The binder in this study covers a mostly polar stretch of a bacterial RNase H type-1 domain-containing protein. The surface is made of several helices and a loop bearing a tyrosine and two arginines, with acidic side chains and a few leucines scattered among them.

The target sequence: MAGDPGREWLLMVDGAARGNPGEAGCGAVICNETGAVAEEVCHYLGRATNNVAEYEALLVGLEGVLRLGGRRLRIQSDSELLVRQLTGQYRVRDEKLKKLYGKAVSLLRRLDAYRIIHVPREQNRMADRLANRAIDSALKKRAPQRES

The starting design, a helical minibinder of 77 residues: MEELEEIAEDLAGEFFEYMKMPGFEEEKRRFDEIYDKLERALDEGDERAARRYIRELEKLVAEAERLDEEERRRLQQ

Predicted complex (target, then binder):
């Protein structure tokens, strides 16, 4: 059987940048169909815009879901622009974002079903913390004098 | 026109970055209405209209920034 059609995974994604562009990171929280956290991912991105960081978060999250075997997915983001672009309401105009958008669409096509919803910032805190943790960890390595 | 398209996407990115908190649905609706007109002007090559809509969107971005700053200050209390 092609799996249980009602078994939906949850992906929460967030990108963060300290400035636009600025020091950036991305975070993703992957929850399986039981609601348990299956994986948390975060990456330091170097310098990037807010929009690039949001797309990078989506990409690492989608790759994780597919690797873990998720087929039906609810995606949460607090980026209205990302959600509007992925649902077709807004065009993707920036060439770098077009490239990331294309990768996202390619990964989404590998799912049996998905839906992308916008959530307020306060409902996306887990992914936000991961994104900021990635930045903080990278900056701490460059200035390790905080501990004595 | 490529310059104006880049500006349009930058404005949308900035606007929605400031509008990440709940409660700004009317501001988002207003932005979306003007952005649709801007996209049509860009598609039609109507540079004069596109620049006019960009100026309108810039005002909305400035308002969004003020609203976001006010809300952040409120939450710090």
């Amino acid at each position: 059987m092609a799996g249980d059609p009602g078994r939906e995974w949850l992906l929460m994604v967030d990108g963060a940048a300290r400035g636009n562009p600025g020091e950036a990171g991305c975070g993703a929280v992957i929850c399986n169909e039981t609601g348990a956290v299956a994986e948390e991912v975060c990456h330091y991105l170097g310098r990037a815009t807010n929009n690039v960081a949001e797309y990078e978060a989506l990409l690492v999250g989608l790759e994780g879901v597919l690797r873990l075997g998720g087929r039906r997915l609810r995606i949460q983001s607090d980026s209205e622009l990302l959600v509007r672009q992925l649902t077709g309401q807004y065009r993707v105009r920036d060439e770098k974002l077009k490239k990331l958008y294309g990768k996202a669409v390619s990964l989404l096509r590998r799912l049996d079903a998905y839906r992308i919803i916008h959530v307020p910032r306060e409902q996306n805190r887990m992914a936000d913390r991961l994104a900021n943790r990635a930045i903080d960890s990278a900056l701490k390595k460059r200035a390790p004098q905080r501990e004595s | 026109m490529e310059e104006l398209e880049e500006i349009a996407e930058d404005l949308a990115g900035e606007f929605f970055e400031y509008m990440k908190m709940p409660g700004f649905e009317e501001e988002k609706r207003r932005f979306d209405e003007i952005y649709d007109k801007l996209e049509r002007a860009l598609d039609e090559g109507d540079e004069r209209a596109a620049r006019r809509y960009i100026r309108e969107l810039e005002k909305l971005v400035a308002e969004a920034e003020r609203l976001d700053e006010e809300e952040r200050r409120r939450l710090q209390q």

All structures and outcomes here are computed, so they are plausible predictions that no experiment has checked. Each step mutates the template, meaning the best design so far, and its mutations carry forward only if they improve on it.

What does F16W/Y35V do to the starting design? It brings a predicted loss. The binder's Phe16, on helix 1, lies against target Glu80, Arg84 and Tyr90, and its Tyr35, on helix 2, also meets Tyr90. With one ring enlarged and the other removed, the binder has no reliable placement, and either mutation could be responsible.

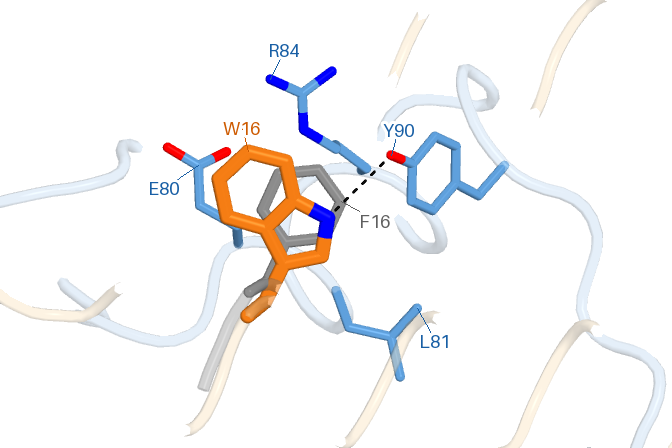
F16W beside target Glu80, Leu81, Arg84 and Tyr90, with the old side chain in gray, the new one in orange and target residues in blue. Throughout, dashed lines are the polar contacts of just the one model drawn; some don't hold up in repeat predictions, and the text doesn't count them.

How does D10L/M21E fare? This is a predicted gain, and the pair enters the template. Neither original residue holds a steady contact. The new Leu10, on helix 1, grazes target Asn20 and Thr49, while Glu21, in the binder's loop, sits near the like charge of target Glu122. These contacts do not explain the improvement.

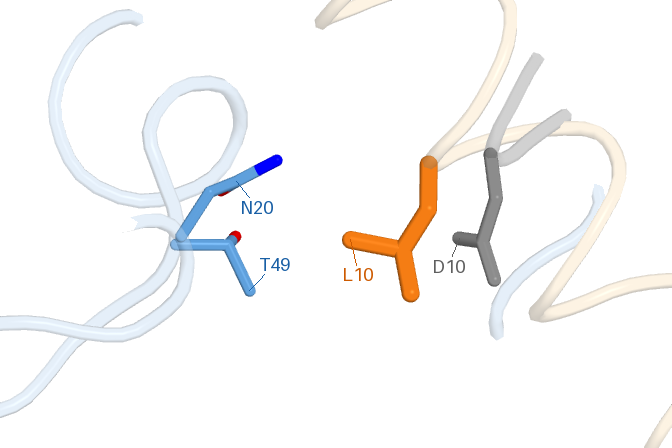
D10L near target Asn20 and Thr49.

What happens when E5K reverses a charge on helix 1? A large predicted loss follows. Binder Glu5 rests against target Arg93 and forms a salt bridge with it, whereas the lysine variant cannot be placed with confidence. Attraction to the arginine has probably turned into repulsion.

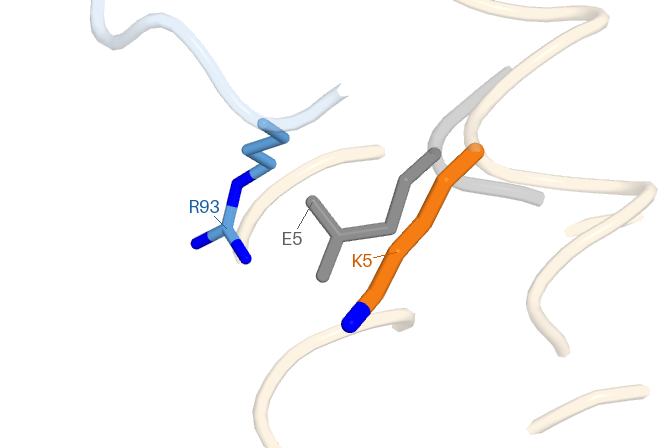
E5K beside target Arg93.

And E17G, farther along the same helix? The predicted loss is again large. In the template, Glu17 forms a salt bridge with target Arg121, and with glycine no dependable complex emerges. Glycine removes the side chain but also tends to loosen helices, so the cost may have more to do with the backbone than the charge.

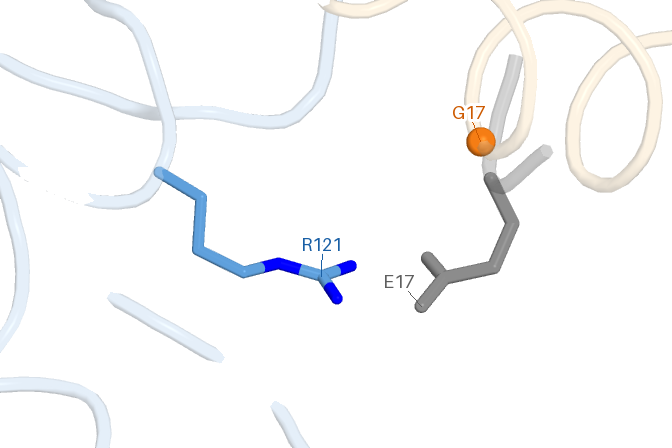
E17G beside target Arg121.

What comes of putting a neutral residue at position 5, with E5T? The result is a predicted loss. Binder Thr5 touches target Arg93 and Asp94 but cannot form the salt bridge. Elsewhere, binder Glu9 loses its hydrogen bond to target Gln85, while binder Glu17 gains a backbone hydrogen bond to target Arg121. Neutral does less harm than positive here, which suggests that the charge matters.

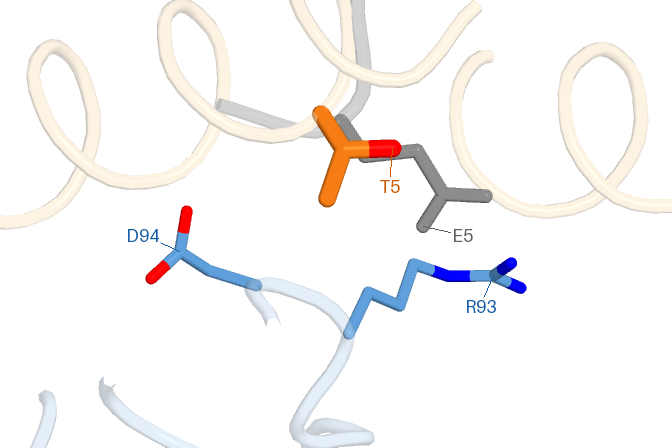
E5T with target Arg93 and Asp94.

Does L10F make a difference? The prediction is essentially unchanged, so leucine stays. Binder Leu10 brushes target Asn20 and Thr49, and the larger phenylalanine brushes only Asn20. A new hydrogen bond from binder Glu14 to that asparagine brings no evident net benefit.

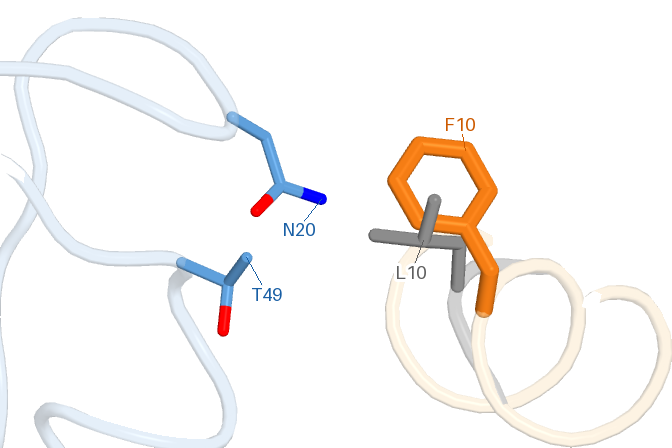
L10F near target Asn20 and Thr49.

Where does E17D/K28A lead? It leads to a large predicted loss. The template has salt bridges from Glu17 to target Arg121 and from Lys28, on helix 2, to target Glu80, but the variant's position on the target is uncertain. Aspartate has less reach and suits helices less well, and alanine has no charge, so both could contribute.

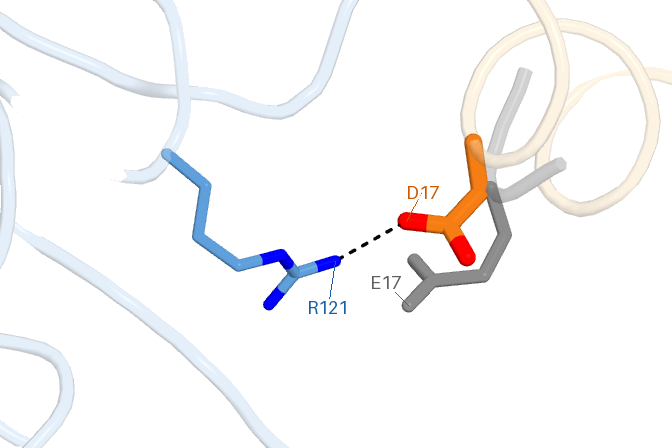
E17D beside target Arg121.

What about three mutations in helix 1, A12I/E14P/F16L? Together they cause a large predicted loss. Beforehand, binder Ala12 sits against target Leu81, binder Glu14 skims target Asn20, and binder Phe16 covers the patch around target Tyr90. Afterward there is no trustworthy arrangement to inspect. A helix-breaking proline is a natural suspect, though crowding at position 12 or removal of the ring could also matter.

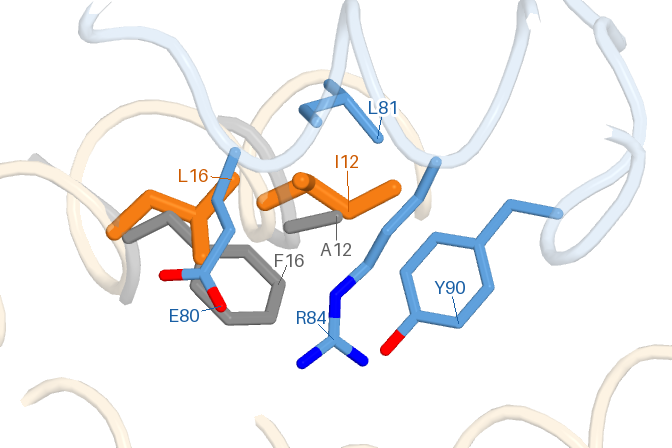
F16L and A12I, with the variant laid onto the earlier design's pose, beside target Glu80, Leu81, Arg84 and Tyr90.

How does the template take two tyrosines, F16Y/K20Y? It suffers a large predicted loss. Lys20, in the binder's loop, had formed a salt bridge with target Asp78, which tyrosine cannot replace, and the ring facing target Tyr90 now carries a hydroxyl. The variant finds no convincing fit, and the two effects cannot be separated here.

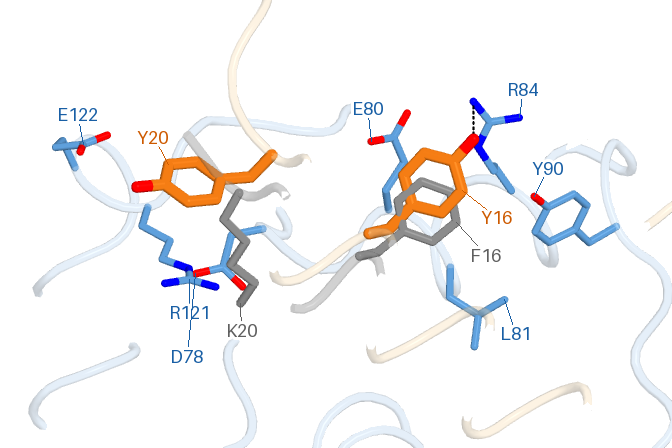
F16Y and K20Y among target Asp78, Glu80, Arg84, Tyr90 and Arg121.

What is the effect of E2M/E9D/K20R? A large predicted gain puts all three into the template. Binder position 2 has no steady contact before or after. Asp9 keeps the network that Glu9 made with the target: a backbone hydrogen bond with Asn51, hydrogen bonds to Gln85 and the backbone of Arg93 and Asp94, and close contact with Arg93, Asp94 and Leu97.

Binder Arg20 gives up the bridge to target Asp78 and leans on target Arg121, while binder Glu6 and Ala12 newly meet target Asp94 and Tyr90, respectively. The shorter aspartate may draw helix 1 closer, but this step isolates none of the mutations.

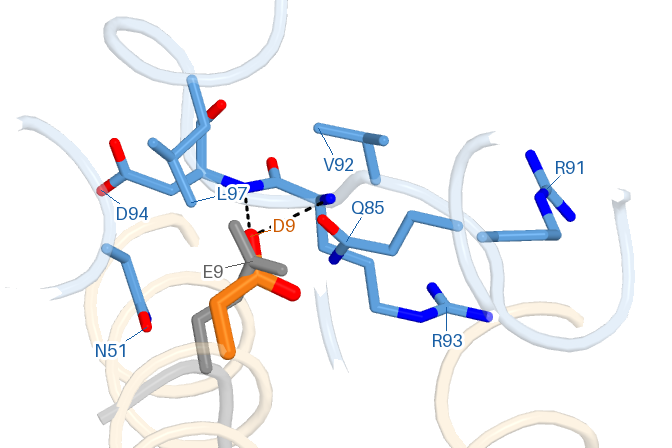
E9D among target Asn51, Gln85, Arg93, Asp94 and Leu97.

Does swapping leucine for its isomer, L10I, matter? It does, producing a large predicted loss. Binder Leu10 only grazes target Asn20 and Asn51, whereas Ile10 presses against target Thr49. Meanwhile binder Asp9 loses its hydrogen bond to target Gln85, and binder Glu39 its backbone hydrogen bond to target Arg93. Branching close to the backbone may nudge the helix and disturb the neighbouring aspartate.

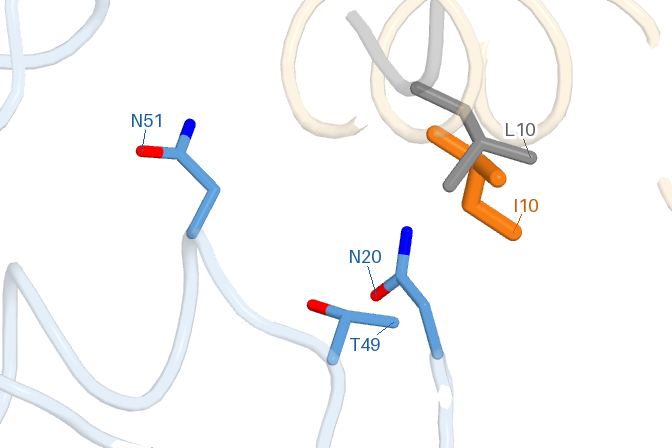
L10I near target Asn20, Thr49 and Asn51.

What follows from F16Y/L42I? This pair also gives a large predicted loss. In the template, Phe16 lies by target Tyr90, and Leu42, on helix 2, supports target Arg93. With both side chains reshaped, the binder cannot be positioned reliably, which leaves no new contacts to explain the result.

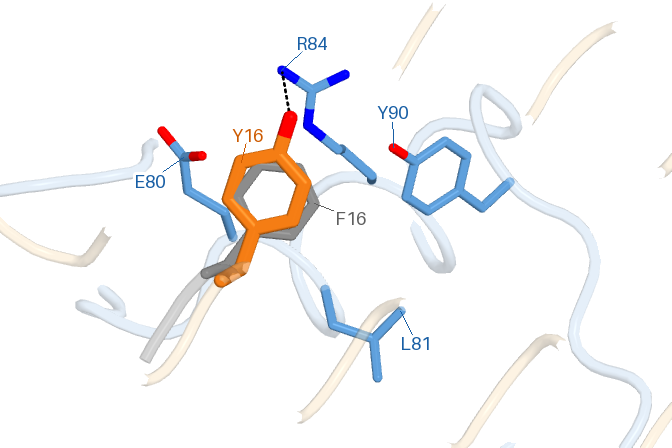
F16Y beside target Glu80, Leu81, Arg84 and Tyr90.

How does E5A/L10I compare with the template? It comes out as a large predicted loss. Binder Ala5 still touches target Arg93 but has no salt bridge, and binder Ile10 just reaches target Asn51. The bond from binder Asp9 to target Gln85 disappears, as with L10I alone, so the alanine's share is unclear.

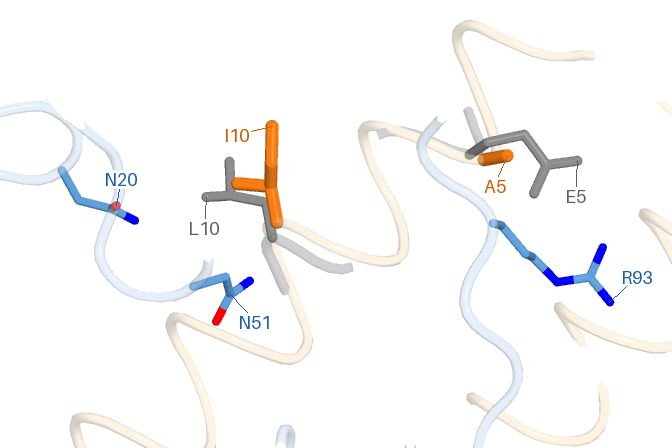
E5A and L10I with target Asn20, Asn51 and Arg93.

What if R20K returns the loop to lysine? That yields a predicted gain and becomes the template. Binder Arg20 lay against target Arg121, a like charge. Lysine remains close to it but also forms salt bridges with target Glu54 and Asp78, which apparently outweigh the lost bridge from binder Glu17 to target Arg121. The earlier triple mutation therefore probably owed its gain to E9D, E2M or both.

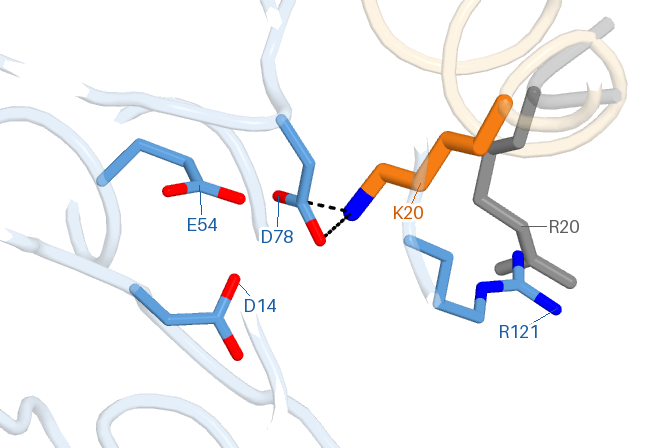
R20K among target Asp14, Glu54, Asp78 and Arg121.

How does L10R/K28L/E39I turn out? The model predicts a large loss. On helix 2, Leu28 abandons the salt bridge with target Glu80. Binder Ile39 still touches target Arg93, but lacks the glutamate's salt bridge to it and hydrogen bond to the backbone of target Arg91. Binder Arg10 merely skims target Asn51, and binder Asp9 lets go of target Gln85. Stripping polar partners from helix 2 is a plausible cause, though not an isolated one.

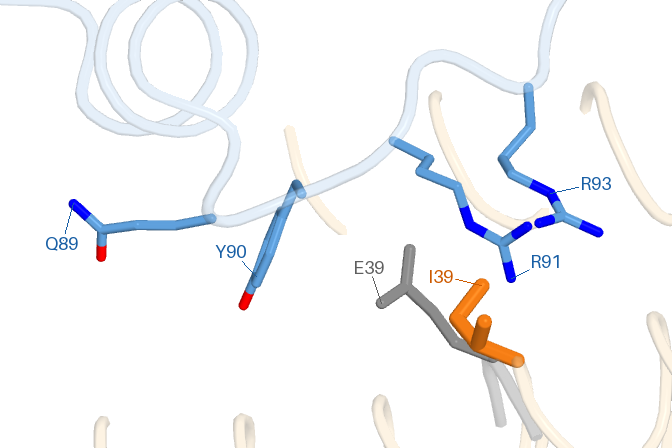
E39I beside target Gln89, Tyr90, Arg91 and Arg93.

What does F16Y do by itself? Alone, it is a predicted loss. Binder Tyr16 keeps the ring's contacts with target Glu80, Arg84 and Tyr90 and adds a hydrogen bond to Tyr90. Binder Met2 now reaches target Glu95, but binder Ala12 parts from target Leu81. Accommodating the hydroxyl may cost more in fit than the new bond repays.

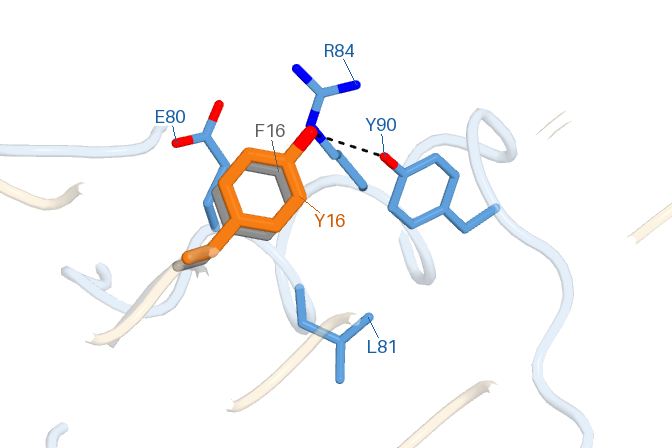
F16Y with target Glu80, Leu81, Arg84 and Tyr90.

And with a larger neighbour one turn away, as A12V/F16Y? Now the predicted loss is large. Binder Val12 keeps alanine's contacts with target Leu81 and Tyr90, but binder Tyr16 retains only target Glu80, which loses its salt bridge to binder Lys28. Since tyrosine alone costs less, valine's bulk probably helps push the ring off its patch.

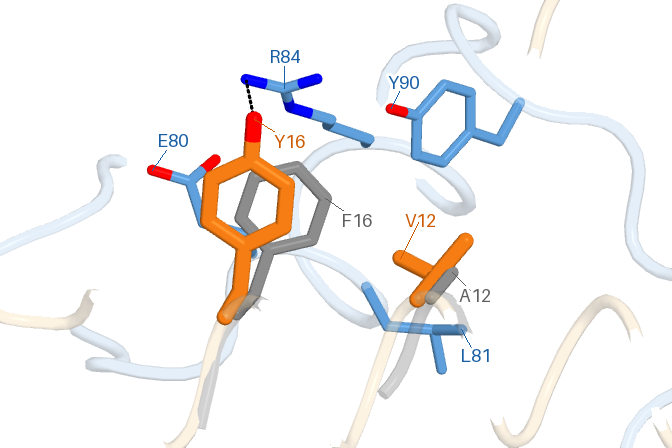
F16Y and A12V beside target Glu80, Leu81, Arg84 and Tyr90.

What does the combination E5A/F16Y/E39D bring? It brings a large predicted loss. Binder Ala5 forfeits the salt bridge to target Arg93. Binder Asp39 keeps its own bridge to that arginine but no longer bonds to the backbone of target Arg91, perhaps for lack of reach. Although binder Tyr16 again bonds to target Tyr90, binder Ala12 loses touch with that ring and binder Asp9 with target Gln85.

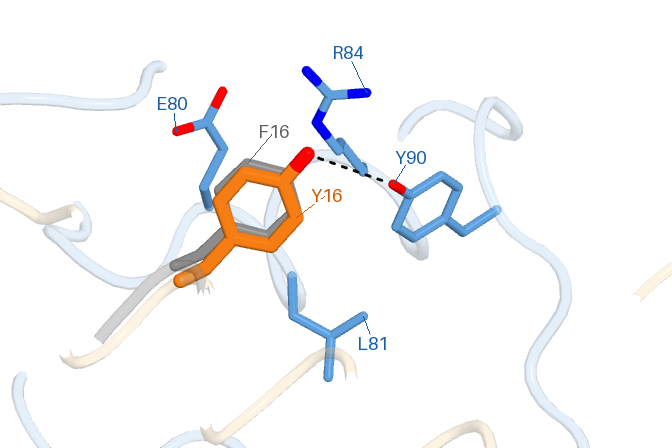
F16Y facing target Glu80, Leu81, Arg84 and Tyr90.

What happens when E6M/E17I makes two acids on helix 1 hydrophobic? The outcome is a predicted loss. Binder Glu6 and Glu17 sat near the like charges of target Asp94 and Glu54, and their replacements rest against target Asp94 and Asn50, respectively. Relief from repulsion is evidently not enough. Binder Ala12 loses contact with target Leu81, but the contacts offer no fuller explanation.

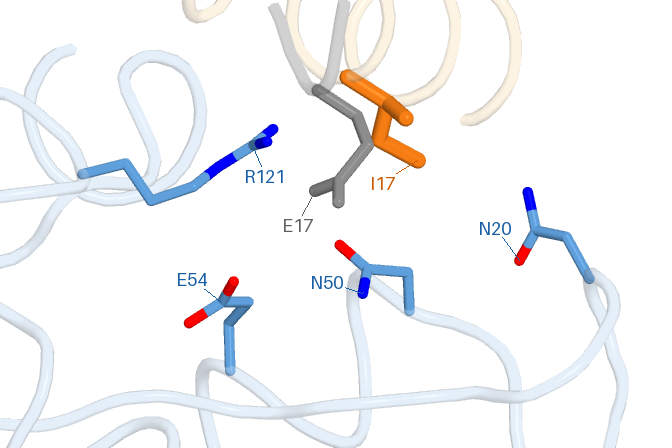
E17I among target Asn20, Asn50, Glu54 and Arg121.

The best design overall is the template left by R20K. It differs from the start by E2M/E9D/D10L/M21E, and shows a large predicted gain over it with a confidently modelled interface.

Its sequence: MMELEEIADLLAGEFFEYMKEPGFEEEKRRFDEIYDKLERALDEGDERAARRYIRELEKLVAEAERLDEEERRRLQQ

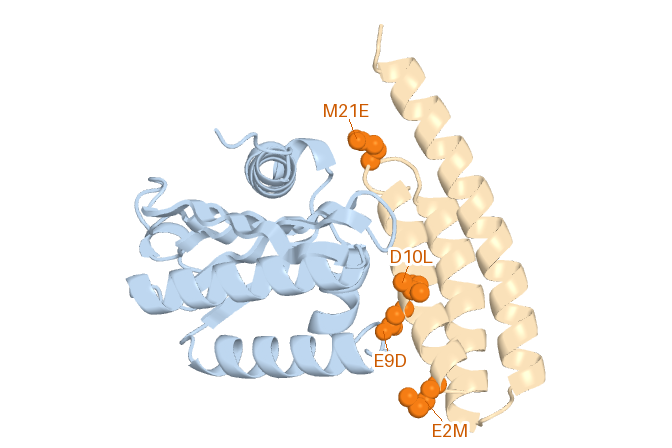
The whole final complex, with the target in pale blue, the binder in pale orange and the side chains that differ from the start as orange spheres.

The predictions favor a binder that surrounds the target's loop from Tyr90 to Asp94. Binder Glu5, Glu39 and Asp43 supply negative charge to target Arg93, with binder Leu42 alongside it. Binder Asp9 bonds to the loop's backbone and to target Gln85, and every step recorded as breaking that Gln85 bond is a predicted loss. On the patch around target Leu81 and Tyr90, the preferred binder residues are a small Ala12 and a plain phenyl ring at position 16, supported by Asp32 and Tyr35. Lysines suit the acidic spots, with binder Lys20 facing target Glu54 and Asp78, and binder Lys28 facing target Glu80. Binder position 10 accepts leucine or phenylalanine.

On the binder, the predictions argue against lysine or threonine at position 5, isoleucine at 10, tyrosine at 16, glycine at 17 and arginine at 20. Combined mutations also cast doubt on extra bulk at 12, proline in helix 1 and removing the charges at 28 and 39. An added contact appears to be worth little if it unsettles those already in place.